A Nanobody on the Helical Face of a Tetratricopeptide Repeat Protein

The target is a tetratricopeptide repeat protein, TPR_4, from Micrococcales; the sequence shown may be one domain of a longer protein. Repeats of this family are pairs of helices that stack side by side. The binder is a nanobody, numbered sequentially along the chain shown.

Target sequence: MPTRLHKQVGKTKVAAMSQSDVSPENPAQLAEASVRRAVDALQQGAGQYDGSAVEAMKQARAFFNSQNLYAQAATCAMNLGDHFWKKEDITRANDYYEAARNEFALADLDRQTADATMNLAMVLWKEGDLGRARTLYLEALNFFTSQSLDHDMASVKVSLGGVHESAGEHDLALAAYRDALAYYEKHDNAKRVDQCRAGIGRVLLYDDKFDDAEPYFTAASTGFKDREETKQYGDCLVALADIYHAQGRNDDARRTFEEARRVFAIK

Starting binder sequence: EVQLVESGGGLVQAGGSLGLSCSASGLESYRSARGWYRQAPGKQREFVARIYRSGLTDYADTVKGRFTISRDNAKNTVYLQMNSLKPEDTAVYYCSSDMYFQPWYWGQGTLVTVSS

In silico complex, binder last:
Amino acid sequence: MPTRLHKQVGKTKVAAMSQSDVSPENPAQLAEASVRRAVDALQQGAGQYDGSAVEAMKQARAFFNSQNLYAQAATCAMNLGDHFWKKEDITRANDYYEAARNEFALADLDRQTADATMNLAMVLWKEGDLGRARTLYLEALNFFTSQSLDHDMASVKVSLGGVHESAGEHDLALAAYRDALAYYEKHDNAKRVDQCRAGIGRVLLYDDKFDDAEPYFTAASTGFKDREETKQYGDCLVALADIYHAQGRNDDARRTFEEARRVFAIK
Amino acid sequence: EVQLVESGGGLVQAGGSLGLSCSASGLESYRSARGWYRQAPGKQREFVARIYRSGLTDYADTVKGRFTISRDNAKNTVYLQMNSLKPEDTAVYYCSSDMYFQPWYWGQGTLVTVSS
Repeated sequence: MPTRLHKQVGKTKVAAMSQSDVSPENPAQLAEASVRRAVDALQQGAGQYDGSAVEAMKQARAFFNSQNLYAQAATCAMNLGDHFWKKEDITRANDYYEAARNEFALADLDRQTADATMNLAMVLWKEGDLGRARTLYLEALNFFTSQSLDHDMASVKVSLGGVHESAGEHDLALAAYRDALAYYEKHDNAKRVDQCRAGIGRVLLYDDKFDDAEPYFTAASTGFKDREETKQYGDCLVALADIYHAQGRNDDARRTFEEARRVFAIK
Repeated sequence: EVQLVESGGGLVQAGGSLGLSCSASGLESYRSARGWYRQAPGKQREFVARIYRSGLTDYADTVKGRFTISRDNAKNTVYLQMNSLKPEDTAVYYCSSDMYFQPWYWGQGTLVTVSS
């Protein structure tokens, strides 16, 4: 389940702003210099920034809010959230994604509000607030459903599957993963197909349905290996070793676990 | 709310033993792998031990033969028995509960100090 790597909600880029003022000596031009630095950092945007760029984004966001430019403020907040998420500063990621959600809503940007809602749900899930995470993912799902956005609905269902899995709500997790799987199979998205297969496999494994779980991990592991997604491949091998061990297939379990250790060591 | 709480840390002489435990709430941890990690001052957090759902275990080379991970699923608790302790085992020890076979939830840590 790619919860940490759930799609960065479409890198929200600040619209190109003409920032031709280069003299930072007066206070108005110092504010504009901070906005220009923030825009430059966002346009380079990997969702990870140095301390100078982070401070520029904070200052730019404060300026945009003071001018009721909520879409631009929200874009800064969203990217600050992404930055702290990648640094594993979950508390700050939470604060900034909440701010982005609120600021996009003030700008009447419903799609971007849903995107920020999904990022906030992901952070809440990581913090262990499973109830609120589920609520927010359902809000996003309701929005995408109301807009008949089937691709986005499938993406949310993968995340809901993960939250339900964490909460021990296995029937709901399977339903969500199976719905997403059907969509991604129809649309030939092999990577998401294998992610859904691994999710189904995990839930079946947790319910001691070893024979049912095994083919899901076998299929997913083949795909992960072929795409050189080494971490996900190793994870499938660990799951298969667990299955073999539980079935009393001790030689298979040992060989599979040894391969998983070798795979993780090469990384 | 998912919470993991470590206990059992303290001061121990080199060559001694110490048992750590980590209880979990808000999570059915018997369904996932559980782990122990440690972080010495000024160092990155490093893997110590993991116990998988099946009962399979894995250890860092530096602790093999000295440390034993175990779990009590009824209590949602994972244990780390540490024997033949060395001063280089001094660290804050963190427990984890995995999701997607990755460490996902973390405890607050418990300090282990091994004096020479």

The site lies mostly on helices. It mixes hydrophobic and aromatic residues (target Leu205, Tyr206, Phe210, Val238, Phe257) with acidic ones (target Asp235, Asp242, and Asp208 in a loop) and basic ones (target Arg202, Arg261). In the starting design, CDR2 supplies Tyr52, packed on Val238 and Phe257, and Arg53, paired with Asp208. CDR3 supplies Tyr100 and Phe101, both against Arg202. Structures and outcomes alike are computed, not measured in a laboratory.

Trial 1 combines three mutations: Tyr52 to Asp, Leu56 to Phe and Tyr100 to Glu. This variant looks like a far worse binder than the best design so far, by prediction, so the starting design stays. Tyr52 packs on target Val238 and Phe257, Leu56 on Ala241 and His245, and Tyr100 on Met1, Trp125 and Arg202. The model finds no dependable placement for the variant. Replacing two aromatic rings with acids probably costs packing, though the three effects can't be separated.

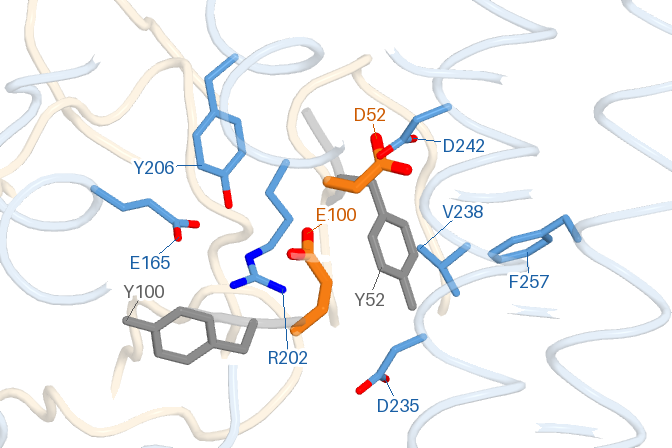
Tyr52 to Asp and Tyr100 to Glu, with the old side chains gray, the new ones orange and target residues including Arg202, Val238 and Phe257 blue. Dashes in these pictures mark polar contacts in a single prediction; some don't hold up in repeat predictions, and the text doesn't count them.

Trial 2 joins two CDR2 mutations, Arg53 to Asn and Ser54 to Asp. The predicted grip of this variant on the target loosens greatly, and the starting design is kept. Arg53 forms a salt bridge with target Asp208 and packs on Tyr206 and Phe210; Ser54 hydrogen-bonds to Asp242. No reliable pose emerges for the pair. A likely reason is charge: a positive partner for Asp208 is gone, and a new acid faces Asp242.

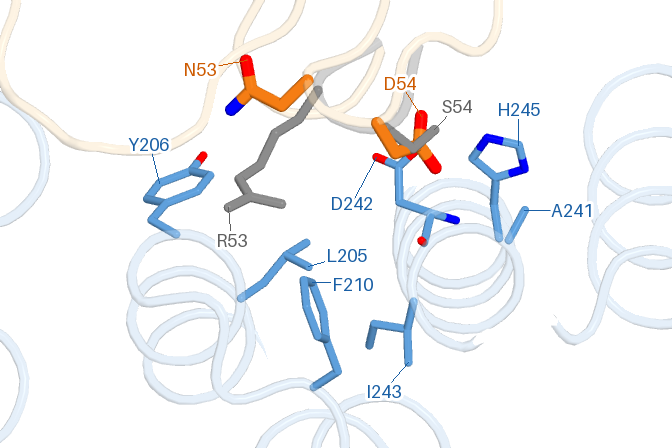
Arg53 to Asn and Ser54 to Asp, drawn with target Tyr206, Phe210, Asp242 and His245.

Trial 3 changes Arg31 to Lys, Phe101 to Lys and Pro103 to Trp. If the binder is given these three mutations, it will likely bind the target better, and all three are carried forward. The pose shifts. Arg31 met target His170 and Tyr206; Lys31 instead pairs with Asp208 and hydrogen-bonds to the backbone of Tyr206. Lys101 keeps only Asp235 from Phe101's wider contacts, while Trp103, where Pro103 made almost no contact, packs on Glu165 and Ser166 and hydrogen-bonds to Glu165. Better charge matching may help, but no single mutation can claim the gain.

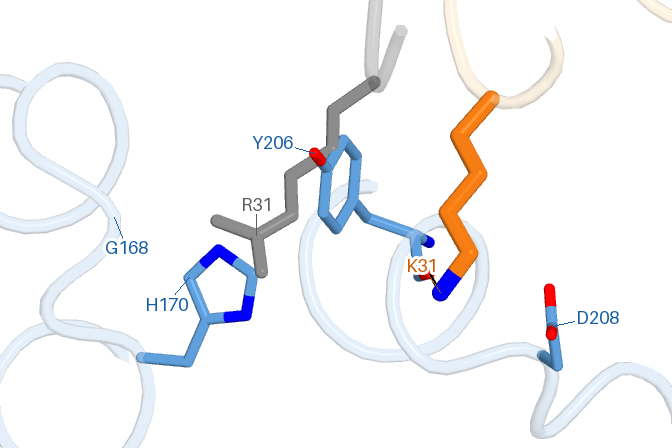
Arg31 to Lys in CDR1, drawn with target His170, Tyr206 and Asp208.

Trial 4 tests Arg53 to Gln with Asp58 to Leu. The variant looks like a far worse binder than the best design so far in the model, and neither mutation is kept. In the shifted pose, Arg53 pairs with target Asp208, hydrogen-bonds to the backbone of Leu205 and packs on Phe210 and Asp242; Asp58 pairs with Arg261. The variant has no trustworthy pose. Gln is polar but uncharged, so it can't replace the salt bridge to Asp208, which may be part of the cost.

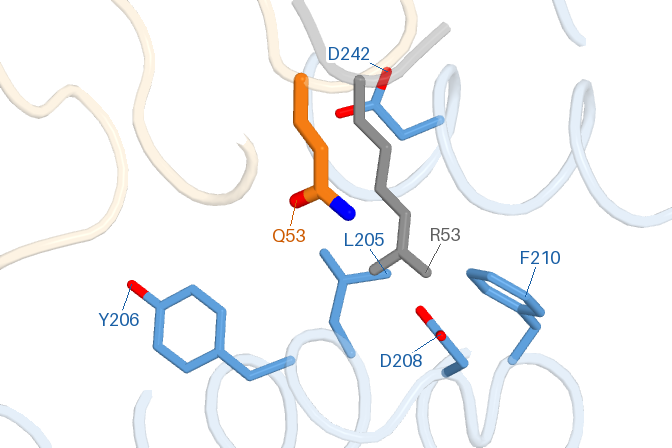
Arg53 to Gln, drawn with target Leu205, Asp208, Phe210 and Asp242.

Trial 5 brings together Ser54 to Gln, Tyr100 to Thr and Tyr105 to Thr. The predicted grip of this variant loosens greatly, and the best design so far is unchanged. Tyr100 now packs on target Arg202, Leu205, Val238, Ala239 and Asp242, with a hydrogen bond to Asp242. Tyr105 hydrogen-bonds to the backbone of Ser166, and Ser54 contacts Asp242 and His245. The variant's placement is too uncertain to read. Thr is much smaller than Tyr and has no ring, so lost packing is a plausible contributor.

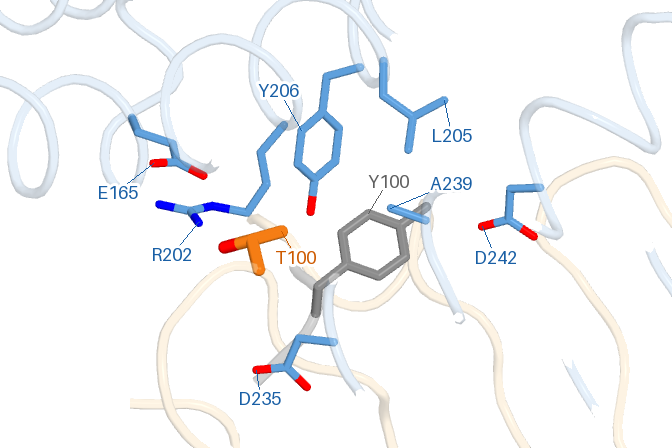
Tyr100 to Thr in CDR3, drawn with target Arg202, Leu205, Ala239 and Asp242.

Trial 6 makes one mutation, Arg53 to Met. If the binder is given Met53, it will likely bind the target worse, so Arg53 stays. Met53 still packs on target Phe210 and Asp242, but the hydrogen bond to the backbone of Leu205 and the salt bridge with Asp208 are gone. Elsewhere Lys101 gains a salt bridge with Asp235, while Trp103 loses Glu165. With packing retained at position 53, the missing charge is the likeliest reason for the decline.

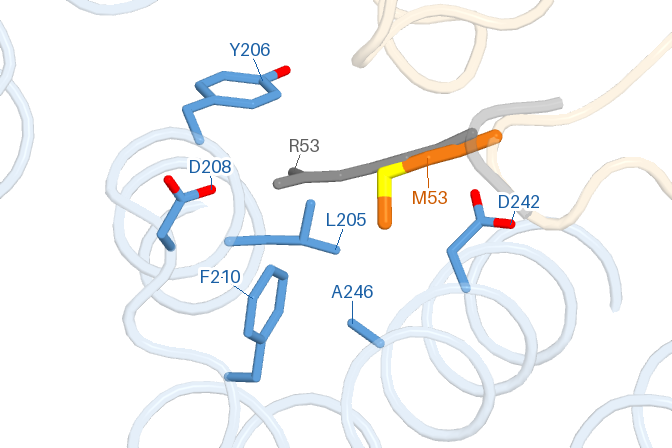
Arg53 to Met, drawn with target Leu205, Asp208, Phe210 and Asp242.

Trial 7 pairs Lys31 to Tyr with Leu56 to Phe. The variant looks like a worse binder than the best design so far, according to the prediction, and both mutations are dropped. Tyr31 finds no lasting partner, whereas Lys31 held target Asp208 and Tyr206. Phe56 packs on Ala253, Arg254 and Phe257, a wider contact than Leu56 had with Phe257 alone. The pose also shifts and Trp103 leaves Glu165. Loss of the positive charge near Asp208 may outweigh the added aromatic packing.

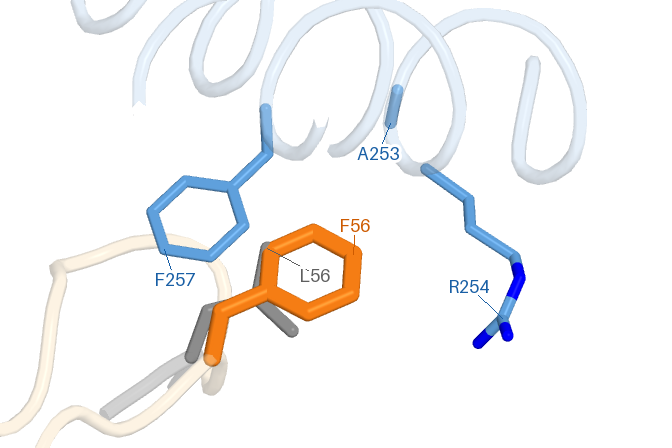
Leu56 to Phe in CDR2, drawn with target Ala253, Arg254 and Phe257.

Trial 8 changes Thr57 to Tyr, Tyr100 to Ile and Lys101 to His. The predicted grip of this variant loosens, and the best design so far stands. Position 57 has only marginal contact either way. Ile100 packs on target Tyr206 alone, losing Tyr100's broad contact and its hydrogen bond to Asp242. His101 moves from Asp235 to Ser166, and the pose shifts. Ile is hydrophobic but lacks a hydroxyl, which may explain part of the loss at this mixed surface.

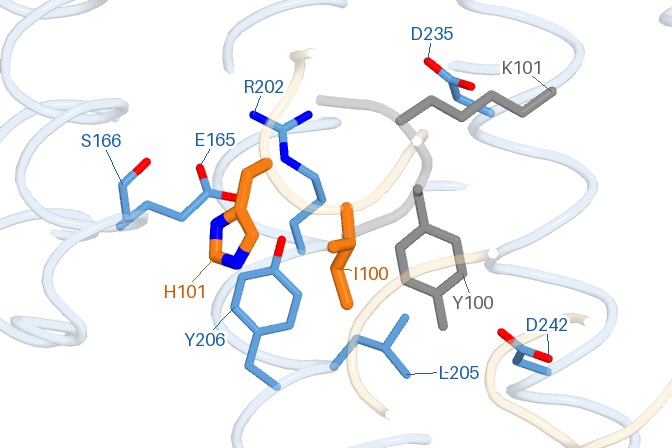
Tyr100 to Ile and Lys101 to His, drawn with target Ser166, Tyr206, Asp235 and Asp242.

Trial 9 is Tyr52 to Glu alone. If the binder is given Glu52, it will likely bind the target much worse, and Tyr52 is retained. Glu52 still packs on target Val238 and Phe257, as Tyr52 does, but its negative charge now sits close to that of Asp242. Repulsion between the two acids, together with the loss of an aromatic ring, is the probable cause.

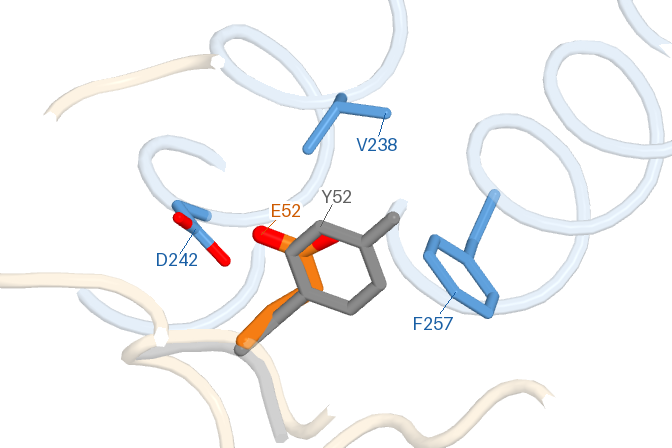
Tyr52 to Glu, drawn with target Val238, Asp242 and Phe257.

Trial 10 is Tyr105 to Glu alone. The variant looks like a far worse binder than the best design so far, again by computation, and Tyr105 remains. Tyr105's side chain hydrogen-bonds to the backbone of target Ser166; Glu105 makes no stable contact. Arg53 also loses Asp242, Met99 loses Arg202 and Trp103 loses its hydrogen bond to Glu165. The lost hydrogen bond probably matters, but the contacts don't fully explain so large a fall.

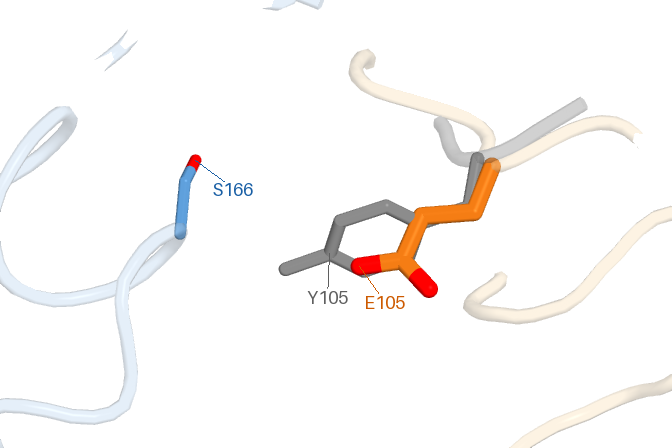
Tyr105 to Glu in CDR3, drawn with target Ser166.

Trial 11 is Asp58 to Asn alone. The predicted grip of the Asn58 variant loosens, and Asp58 is kept for now. Asp58 forms a salt bridge with target Arg261, while Asn58 only grazes that residue. Asn is similar in size but neutral, so the likely cost is a charge pair given up with little contact in return. Lys31 also loses its salt bridge with Asp208.

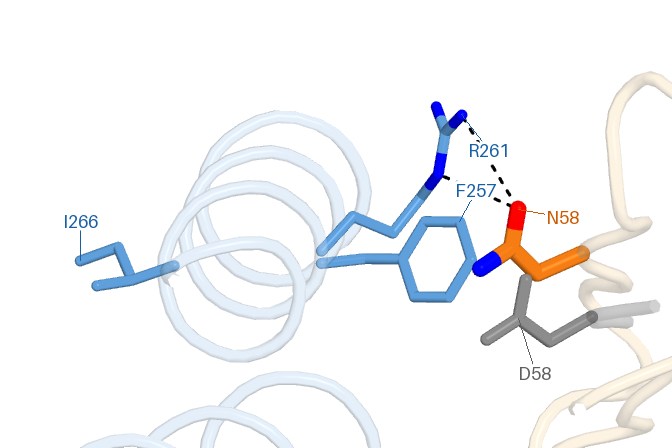
Asp58 to Asn, drawn with target Phe257, Arg261 and Ile266.

Trial 12 combines Ala33 to Ser, Arg53 to Tyr and Gln102 to Arg. If the binder is given these mutations, it will likely bind the target much worse, and none is adopted. Ala33 has no steady contact with the target, Arg53 holds Asp208 and the backbone of Leu205, and Gln102 packs on Arg202. The model can't place the variant with confidence. Charge is a reasonable suspect: it is removed beside Asp208 and added beside Arg202.

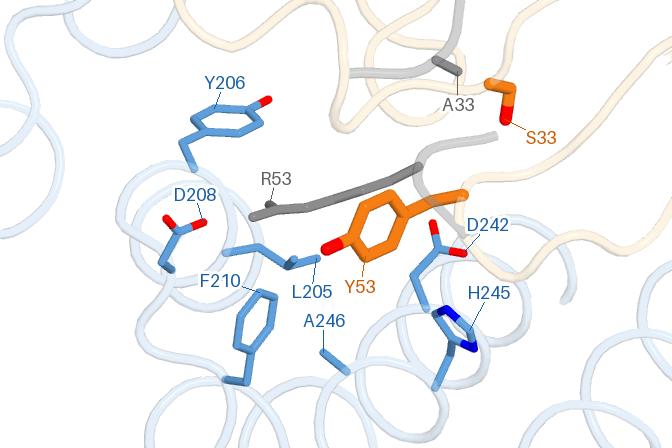
Arg53 to Tyr and Ala33 to Ser, drawn with target Leu205, Asp208, Phe210 and Asp242.

Trial 13 puts Asn at three positions: Lys31, Tyr100 and Lys101. The variant looks like a worse binder than the best design so far in the prediction, and all three are set aside. Asn31 keeps its contacts with target Tyr206 but not the salt bridge with Asp208. Asn100 turns to Gly162, Glu165 and Ser166, and Asn101 still packs on Asp235. The pose shifts, and framework Val2 regains Gly128 and Leu130. New polar contacts apparently don't repay the lost charge and aromatic packing.

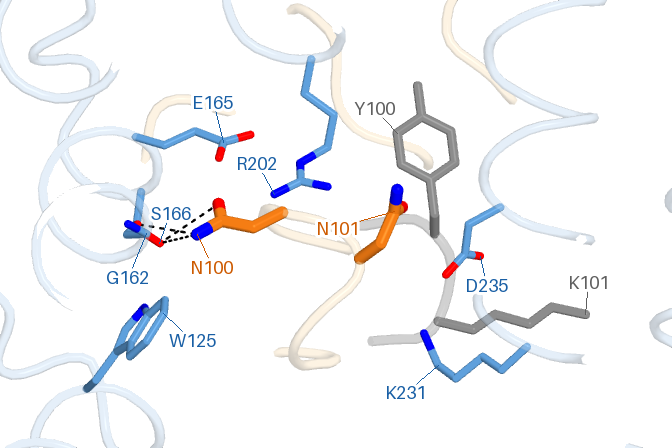
Tyr100 to Asn and Lys101 to Asn, drawn with target Gly162, Ser166, Lys231 and Asp235.

Trial 14 joins Ser54 to Gly with Leu56 to Phe. The predicted grip of this variant tightens, and both mutations are carried forward. Gly54 keeps a backbone hydrogen bond to target Asp242 but loses the other contacts with Asp242 and His245. Phe56 packs on Ala241, Ala253, Arg254 and Phe257, where Leu56 reached only Phe257. Lys101 also gains a salt bridge with Asp235. The larger aromatic surface may repay what is lost at position 54, though the two effects remain entangled.

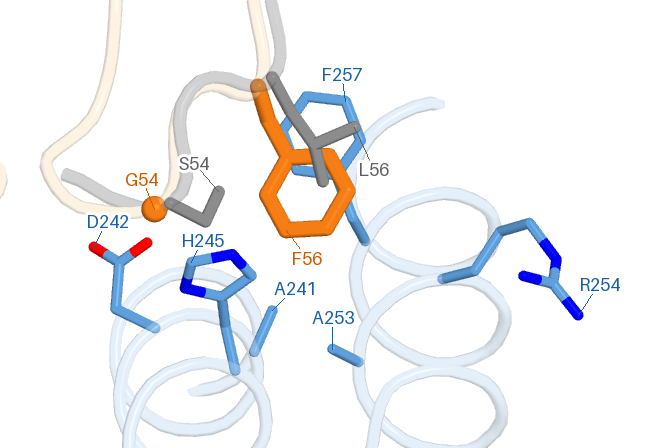
Leu56 to Phe and Ser54 to Gly, drawn with target Asp242, His245, Ala253 and Phe257.

Trial 15 is Asp58 to Leu alone. If the binder is given Leu58, it will likely bind the target better, and the mutation is carried forward. In the design that now holds Gly54 and Phe56, Asp58 only brushes target Arg261 and Phe264. Leu58 packs on both. Hydrophobic contact with Phe264 is a plausible source of the gain, since little charge pairing remained to lose.

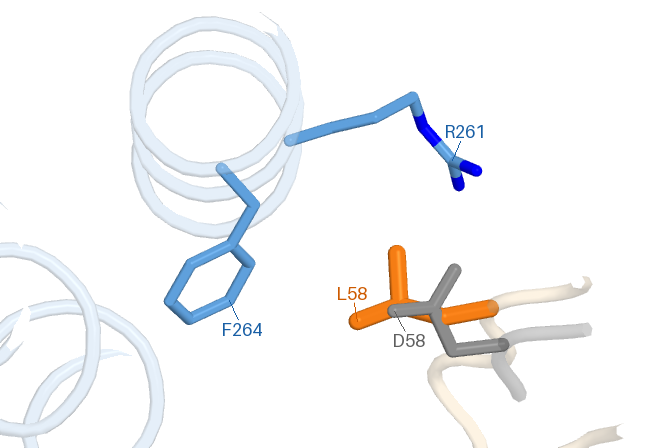
Asp58 to Leu, drawn with target Arg261 and Phe264.

Trial 16 is Met99 to Phe alone. The variant looks like neither a better nor a worse binder than the best design so far, as modelled, and Met99 is kept. Phe99 packs on target Arg202 and Tyr206 but not Leu205. Binder Glu28 gains a hydrogen bond to Tyr206, while Trp103 and Tyr105 lose theirs to Glu165 and Ser166. One hydrophobic side chain replaces another, and the mixed contact changes don't settle why the result is level.

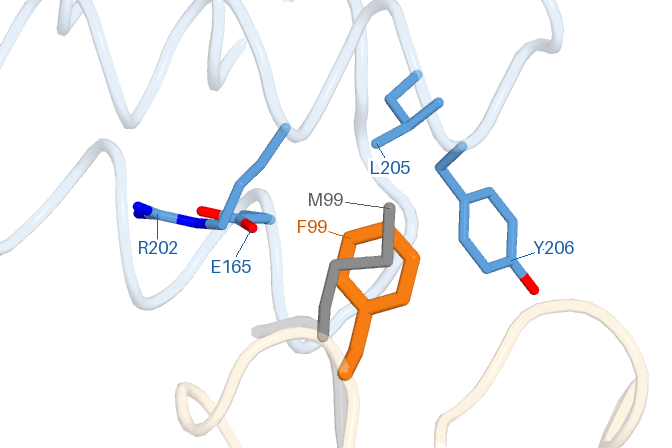
Met99 to Phe in CDR3, drawn with target Arg202, Leu205 and Tyr206.

Trial 17 combines Tyr52 to Trp, Arg53 to Lys and Lys101 to Pro. The predicted grip of this variant loosens greatly, and none of the three is kept. The binder adopts a different pose. Trp52 contacts target Asp242, His245, Ala253 and Phe257, but Lys53 merely skims His245, and Pro101 has lost the salt bridge with Asp235. Fewer charge pairs may contribute; the mutations can't be judged separately.

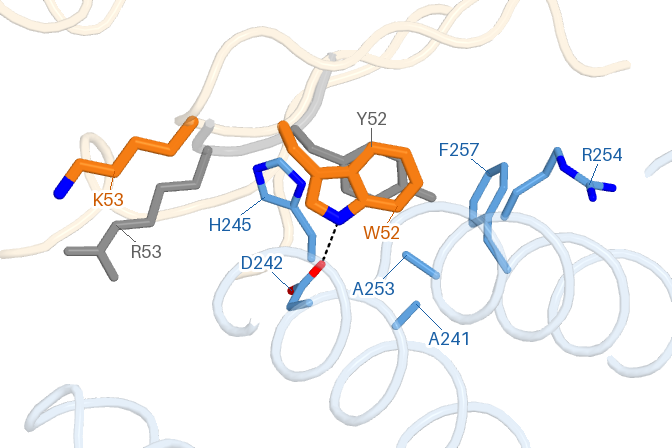
Tyr52 to Trp and Arg53 to Lys, drawn with target Asp242, His245, Ala253 and Phe257.

The best design overall is the one from trial 15. It carries Lys31, Gly54, Phe56, Leu58, Lys101 and Trp103, and is predicted to bind far better than the starting design.

Final binder sequence: EVQLVESGGGLVQAGGSLGLSCSASGLESYKSARGWYRQAPGKQREFVARIYRGGFTLYADTVKGRFTISRDNAKNTVYLQMNSLKPEDTAVYYCSSDMYKQWWYWGQGTLVTVSS

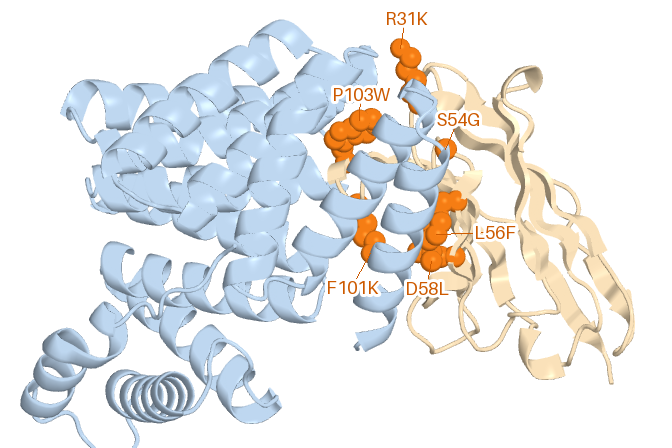
The whole final complex, with the target pale blue, the binder pale orange and the side chains that differ from the start as orange spheres.

What this target wants, as far as the predictions show, is positive charge set among well-packed aromatic and hydrophobic side chains. At position 53 they favor Arg, which reaches target Asp208 and the backbone of Leu205; Met alone is worse, and every set containing Asn, Gln, Tyr or Lys there also falls. Lys31 offers a second positive charge to Asp208, and Lys101 one to Asp235, though both arrived in a group.

Position 52 favors Tyr against target Val238 and Phe257, and an acid near Asp242 is best avoided. Tyr100 suits a surface that offers both packing and a hydrogen bond to Asp242; Glu, Thr, Ile and Asn all appear in weaker sets. Tyr105 is favored over Glu. Position 99 accepts either Met or Phe.

At the edge of CDR2, Leu58 is favored for packing on Arg261 and Phe264 once Phe56 and Gly54 are present; Asn58 was worse in the earlier design. Phe56 offers wide packing, but it also appears in two weaker combinations, so its own value is unproven, as is that of Gly54. Trp103 adds contact with Glu165 and Ser166, again without separate proof. Above all, the predictions advise against placing acids beside the target's aspartates or giving up the positive charge that meets them.